Researcher: The target is [ribosomal protein bS18]-alanine N-acetyltransferase from Lachnospiraceae.

Target sequence: MVISRMKTEDVTDAARIEEKIFSTPWSEQSFLEALEQEYTVFFAAKKKEHCVGYIGAYFAADEAEITNVAVEMEYRRRHIAEALVAEMQKEAAGRGTHSIFLEVRCSNTGAIALYQKMGFSICGTRRGFYEKPKEDAYVMVYTPEISTTTGED

Starting minibinder: SGKLSDAALERLIKVLYKYFEEEAKDDGKAALFFARFKRALEDYPNFSEEEKFGLGVIYLRRFVKNHPLVKKFLADLSPEDYNAIKTKIQRR

Computed backbone of the complex, before any changes:
């Protein structure tokens, strides 16, 4: 299992996984467009050239927001999601990011537990945030350790 | 191309400022977001166009979905500008 920056050759597998997991999935074109942007970062978890999971985030200023974490069903419970989150946390720390945010369905206790294990904390609730079904979201935040000895606030 | 026009981006930044400034009066979470947004805006003139757009996307995702300011902003977008942001603010 190898985790690396998502490449264009990973997009077909990523889009296929996306369709299985989300009610409003990104298209292949959406992934391709995101990979071209400097403010986005995607990592892919690969087994023998096949993408079996991925994580994406937007970065701006000293903040990041995780937009999706997905692992193919057959590869779940193998710590792949944890490794993807850890890789994004490492990326954020390298950029001097102050905070990583995400939203998660309040009913998604498995994902919440994973994020808490990775050092995220619930910092708010967004009522009616999700559709199909309508559901509140928790907002979770993680603050990487960063060096500010050469940077400015 | 997947980017907002310069005019739409500047309107987005102004709408975001107005929204968070008002919400910060009564919501500690919005106050946190507003403080961070203000800090980012101090350096905003030095951002690349992609960085400016990324900041707009991040803070737009933090809006309350049905807020009048969001609805007006989206309604005033050209089709090209709307298409540039719709997938970036999509919830999963």
């Amino acid at each position: 299992m190898v985790i690396s920056r998502m490449k264009t050759e990973d997009v077909t597998d990523a889009a296929r996984i996306e369709e299985k997991i989300f009610s409003t999935p990104w298209s292949e074109q959406s992934f391709l467009e995101a990979l071209e942007q400097e403010y986005t970062v995607f990592f892919a978890a690969k087994k023998k050239e096949h993408c079996v999971g991925y994580i994406g985030a937007y970065f701006a200023a000293d903040e990041a927001e995780i937009t999706n974490v997905a692992v193919e069903m057959e590869y779940r419970r193998r710590h792949i999601a944890e490794a993807l989150v850890a890789e994004m946390q490492k990326e954020a720390a390298g950029r001097g990011t102050h905070s990583i945010f995400l939203e998660v369905r309040c009913s998604n206790t498995g994902a919440i537990a994973l994020y808490q294990k990775m050092g995220f904390s619930i910092c708010g609730t967004r009522r009616g945030f999700y559709e199909k079904p309508k559901e509140d979201a928790y907002v979770m935040v993680y603050t990487p350790e960063i060096s500010t000895t050469t940077g400015e606030d | 191309s997947g980017k907002l026009s310069d005019a739409a981006l500047e309107r987005l930044i102004k709408v975001l400022y107005k929204y968070f400034e008002e919400e910060a009066k009564d919501d500690g979470k919005a106050a946190l977001f507003f403080a961070r947004f203000k800090r980012a805006l101090e350096d905003y003139p030095n951002f690349s166009e992609e960085e400016k757009f990324g900041l707009g996307v991040i803070y737009l995702r933090r809006f309350v979905k049905n807020h009048p300011l969001v609805k007006k902003f989206l309604a005033d977008l050209s089709p090209e500008d709307y298409n540039a942001i719709k997938t970036k603010i999509q919830r999963r």

Modeller: Every structure and outcome here is a computational prediction, and none has been confirmed by experiment.

Researcher: What does the binder substitution F63A do?

Modeller: The modelled interface improves, and this mutant becomes the parent. With either side chain, this loop position hydrogen-bonds to target R126 through its backbone. The ring makes no steady contact, so it may be needless bulk.

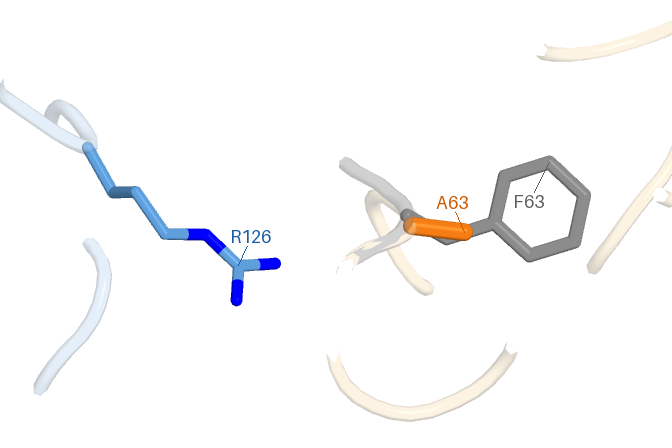
F63A beside target R126, with the old side chain gray, the new one orange and target residues blue. In every panel, a dashed line is a polar contact in that particular model; the text counts only contacts that most of the models share.

Researcher: And E51N, in helix 3?

Modeller: Predicted affinity is higher, so it is kept. The glutamate only grazes target A60, whereas asparagine rests against target E38 and hydrogen-bonds to it. A neutral amide probably suits that acidic neighbour better than another negative charge.

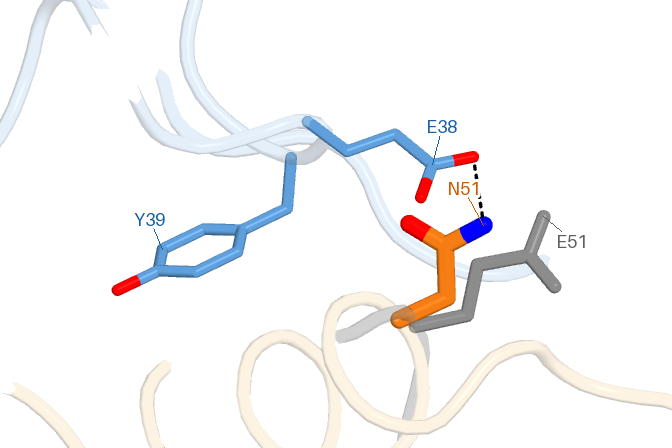
E51N with target E38 and Y39.

Researcher: How does R91P fare, in the binder's tail?

Modeller: The modelled interaction gets stronger, and proline is carried forward. It keeps the packing against target F129 but gives up arginine's hydrogen bonds to target T24 and F129. It also removes a positive charge near target R126, which may outweigh those losses.

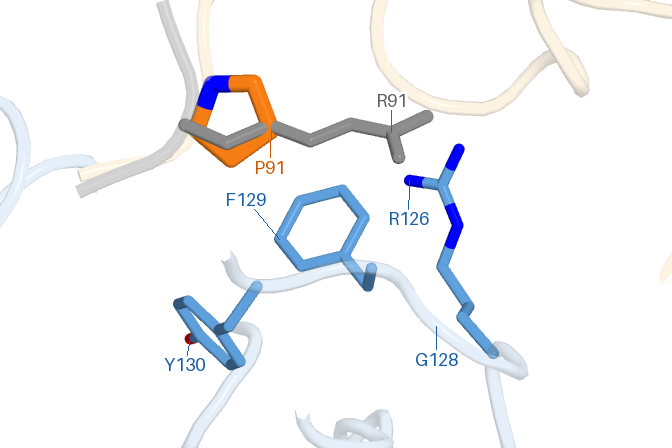
R91P with target R126, G128, F129 and Y130.

Researcher: What about R61S, in helix 3?

Modeller: Predicted affinity is lower, so the parent stands. Arginine lies against target Y58, forms salt bridges with target E65 and E103, and makes a backbone hydrogen bond to target R126. Serine hardly reaches those acids, and the lost charge pairing is a likely cause.

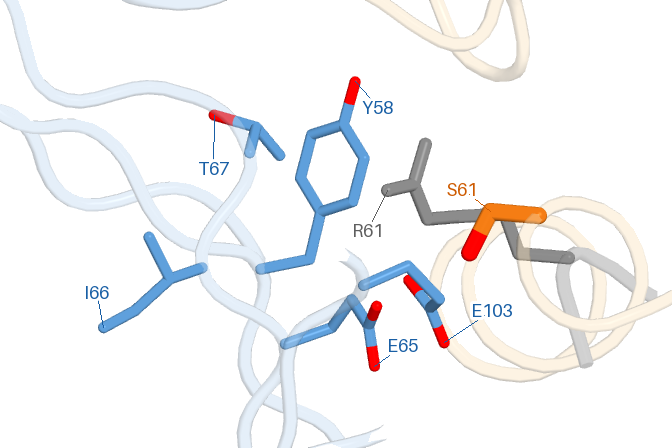
R61S with target Y58, E65 and E103.

Researcher: What happens with K29L, in helix 2?

Modeller: This mutant is more likely to bind, by the model, and becomes the parent. Lysine touches target G124 and V139, while leucine keeps only V139. A nonpolar side chain may suit that valine better, though no new contact explains the gain.

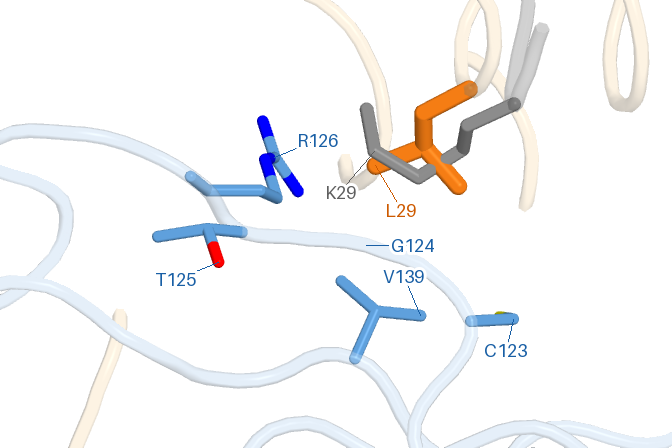
K29L with target C123, G124 and V139.

Researcher: Back at binder position 63, what does A63N do?

Modeller: The modelled interface deteriorates, so alanine stays. Asparagine packs against target R126 and F129 but loses the backbone hydrogen bond to R126, and binder R61 loses its salt bridge with target E103. Since alanine also outranks phenylalanine, this loop seems to prefer a small residue.

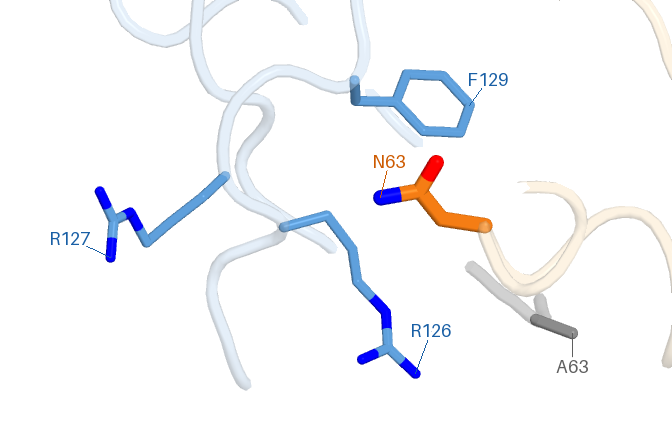
A63N with target R126, R127 and F129.

Researcher: And F47S, in the loop before helix 3?

Modeller: Predicted affinity is about the same, and the parent is retained. Phenylalanine leans on target A61, whereas serine has no lasting contact. Binder N51 shifts its hydrogen bond from target E38 to the backbone of A61, which may compensate.

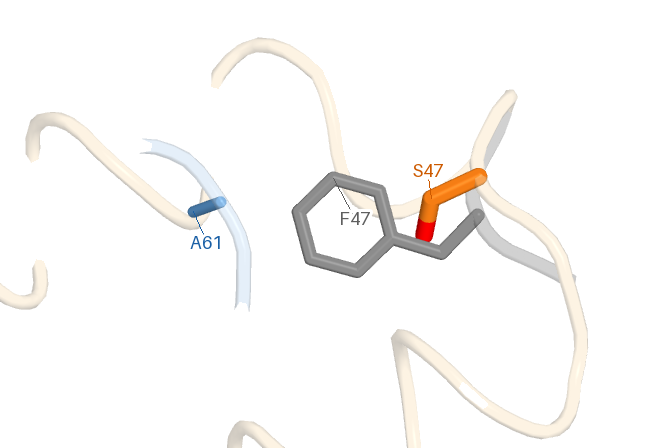
F47S with target A61.

Researcher: What comes of T87H+Q90L, in helix 5 and the tail?

Modeller: The modelled interaction holds roughly steady, and neither is adopted. Histidine keeps threonine's backbone hydrogen bond to target W26 and adds packing there, while leucine loses glutamine's contact with target T24. The effects could cancel, or both could be small.

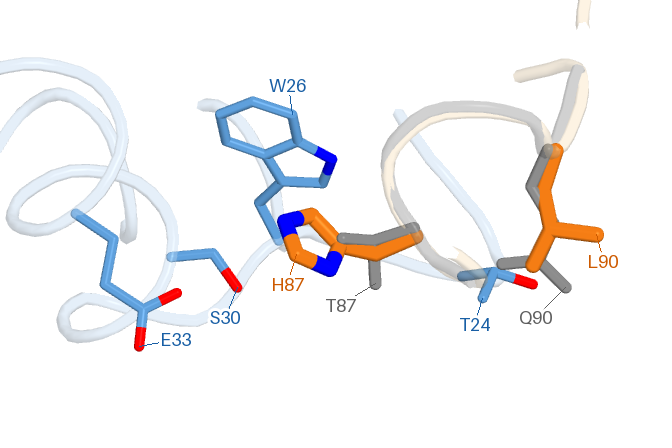
T87H+Q90L with target T24, W26 and S30.

Researcher: How about K88Y, also in helix 5?

Modeller: The modelled interaction gets weaker, so lysine remains. Both residues sit against target Y58, and tyrosine adds a hydrogen bond to target Y39. Binder N51 loses its bond to target E38, but that also happens without penalty in F47S, so the contacts leave this result unexplained.

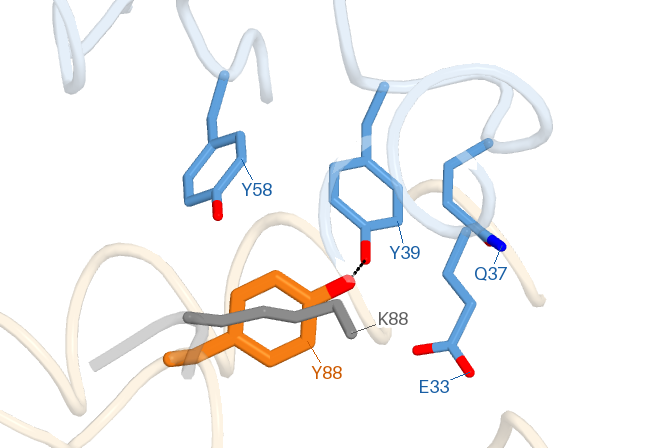
K88Y with target Q37, Y39 and Y58.

Researcher: What does R92Q do at the binder's C-terminus?

Modeller: It leaves predicted affinity essentially unchanged and is not kept. Glutamine replaces the salt bridge to target E18 with a hydrogen bond and still lies against target F22 and W26. The positive charge appears dispensable.

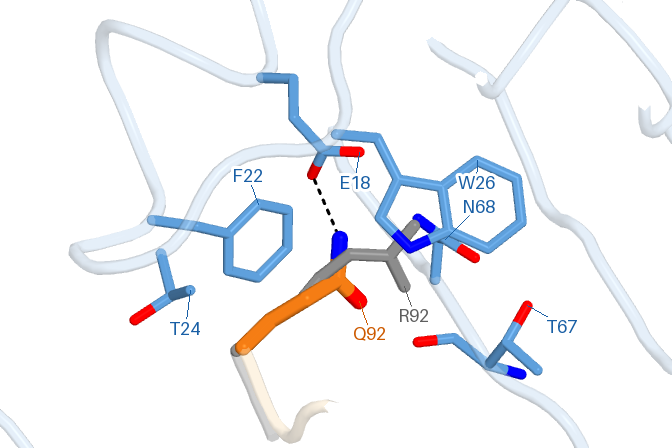
R92Q with target E18, F22, W26 and N68.

Researcher: And R36P, in helix 2?

Modeller: That mutant is far less likely to bind, by the model, and is dropped. Arginine forms salt bridges with target D62 and E63, hydrogen-bonds to target H98 and rests on target F101. With proline, the binder cannot be placed reliably. Proline lacks that charge and reach, and probably disrupts the helix too.

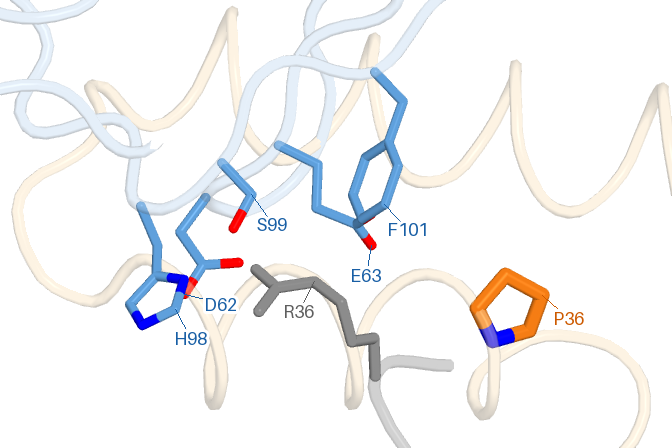
R36P laid onto the parent's pose, with target D62, E63, H98 and F101.

Researcher: What is the effect of I58M, in helix 3?

Modeller: The modelled interface is about as good as before, so isoleucine stays. Both cover target Y58, F59 and A60, and methionine also reaches target E63 and A64. The cost of ordering a more flexible side chain may offset the wider contact.

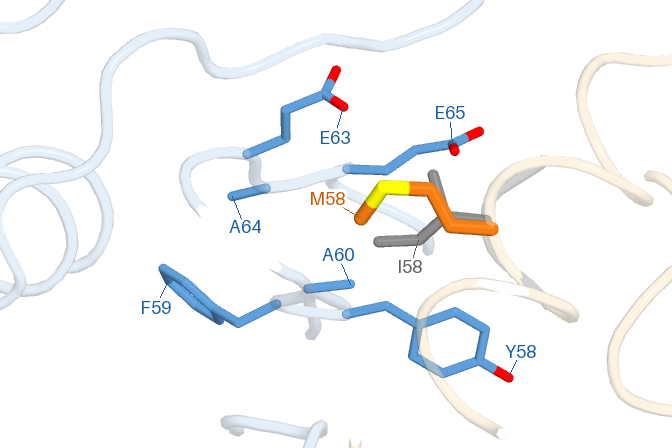
I58M with target Y58, F59, A60, E63 and A64.

Researcher: How does R36Y+E50L compare?

Modeller: Predicted affinity is lower, and both are set aside. Tyrosine keeps arginine's packing and hydrogen-bonds to target H98 and S99, but loses the salt bridges to target D62 and E63. In helix 3, leucine still touches target E38, without glutamate's like charge or its hydrogen bond to that residue's backbone. The lost salt bridges are a plausible cause, but neither substitution is isolated.

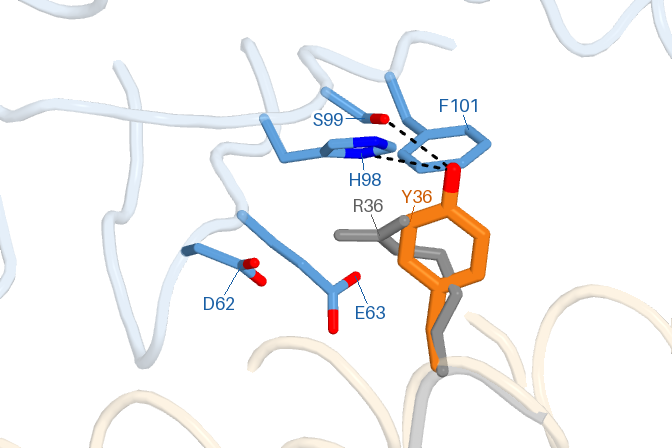
R36Y with target D62, E63, H98, S99 and F101.

Researcher: What about E50S+F53Q, both in helix 3?

Modeller: The modelled interface improves, and the pair joins the parent. Serine removes a negative charge beside target E38 and hydrogen-bonds to the backbone of target Y39 instead of E38. Glutamine packs against Y39 as phenylalanine does, and binder V57 now touches it too. Reduced repulsion may help, though the gain can only be credited to the pair.

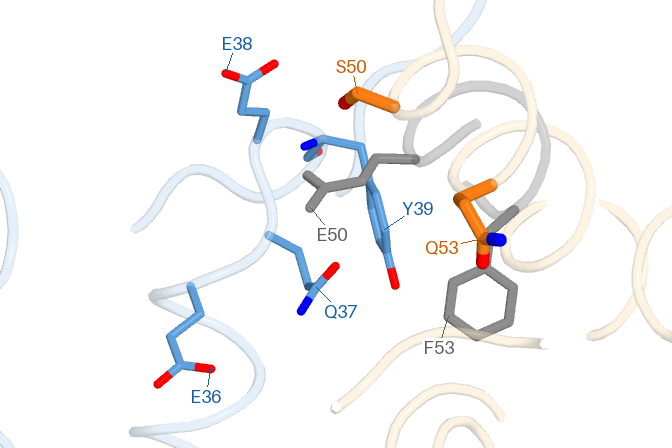
E50S+F53Q with target Q37, E38 and Y39.

Researcher: What does R61K do?

Modeller: Predicted affinity barely moves, and arginine is retained. Lysine loses the packing against target Y58 and E65 but preserves the salt bridges to target E65 and E103 and the backbone bond to target R126. Set beside R61S, this suggests that a long, positive side chain is what matters.

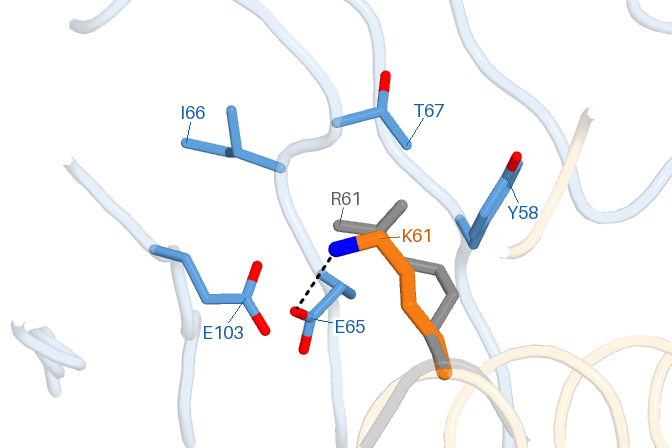
R61K with target Y58, E65 and E103.

Researcher: And R92Q on the current parent?

Modeller: Again the modelled interaction is about as strong, so arginine stays. Here glutamine loses contact with target E18 and W26, still touches target F22 and N68, and hydrogen-bonds to the backbone of target T24. The terminus seems to tolerate different arrangements.

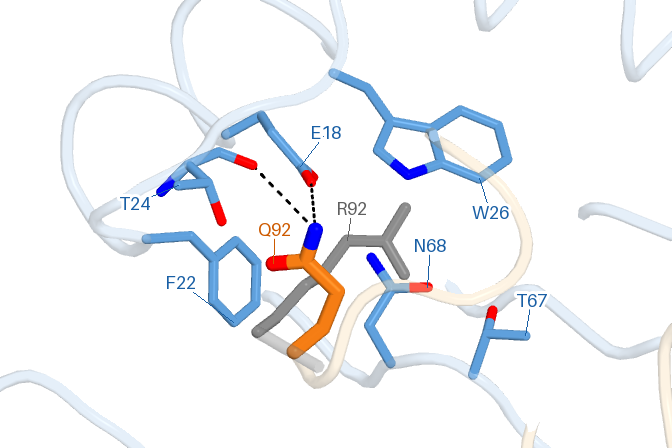
R92Q with target E18, F22, T24 and N68.

Researcher: What happens with Y59E, in helix 3?

Modeller: The modelled interface deteriorates sharply, and the parent stands. Tyrosine lies against target E63 and hydrogen-bonds to it, while the mutant has no dependable bound arrangement. Glutamate would remove the ring and put an acid beside an acid, which plausibly explains the drop.

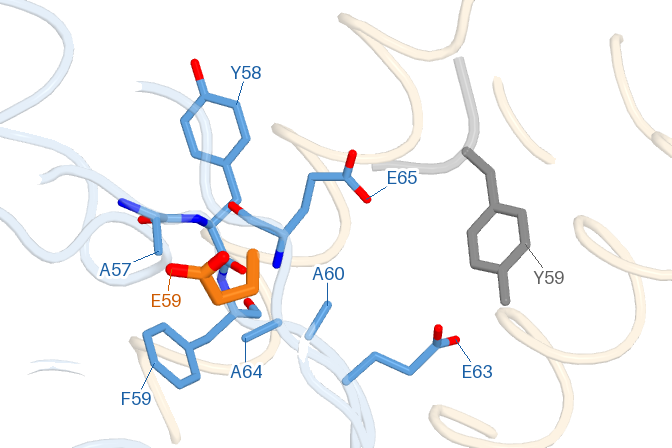
Y59E laid onto the parent's pose, with target A60, E63 and E65.

Researcher: Which design ranks highest overall?

Modeller: The one carrying K29L+E50S+E51N+F53Q+F63A+R91P. Its predicted affinity is far higher than that of the starting design, and its interface is modelled with confidence.

Its sequence: SGKLSDAALERLIKVLYKYFEEEAKDDGLAALFFARFKRALEDYPNFSESNKQGLGVIYLRRAVKNHPLVKKFLADLSPEDYNAIKTKIQPR

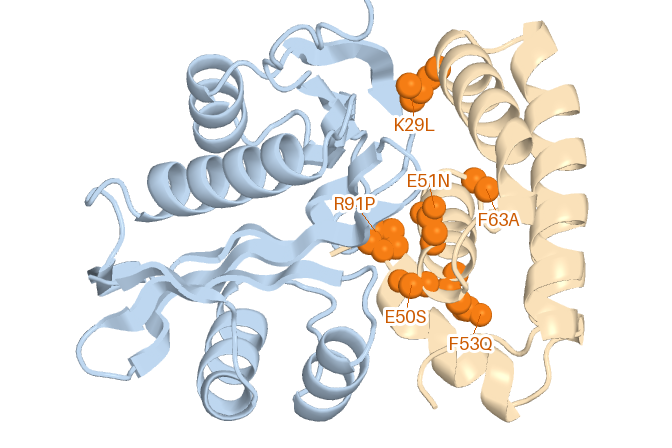
The whole final complex, with the target pale blue, the binder pale orange and side chains that differ from the start as orange spheres.

Researcher: So what does this target want from a binder?

Modeller: The predictions favor long, positive side chains facing its acids: arginine at binder position 36 for target D62 and E63, and arginine or lysine at 61 for target E65 and E103. They also favor tyrosine at binder 59 against target E63, and accept either isoleucine or methionine at 58 over target Y58, F59 and A60.

Around that core, they favor neutral polar residues near target E38 and Y39, namely binder N51 and the S50 and Q53 pair. Elsewhere on the binder they prefer leucine at 29, a small alanine at 63 and proline at 91, while serine at 47 and glutamine at 92 make little difference.

They argue against proline at binder 36, an acid at 59, a short neutral residue at 61, larger side chains at 63 and tyrosine at 88. Like charges beside target E38 or R126 also seem best avoided.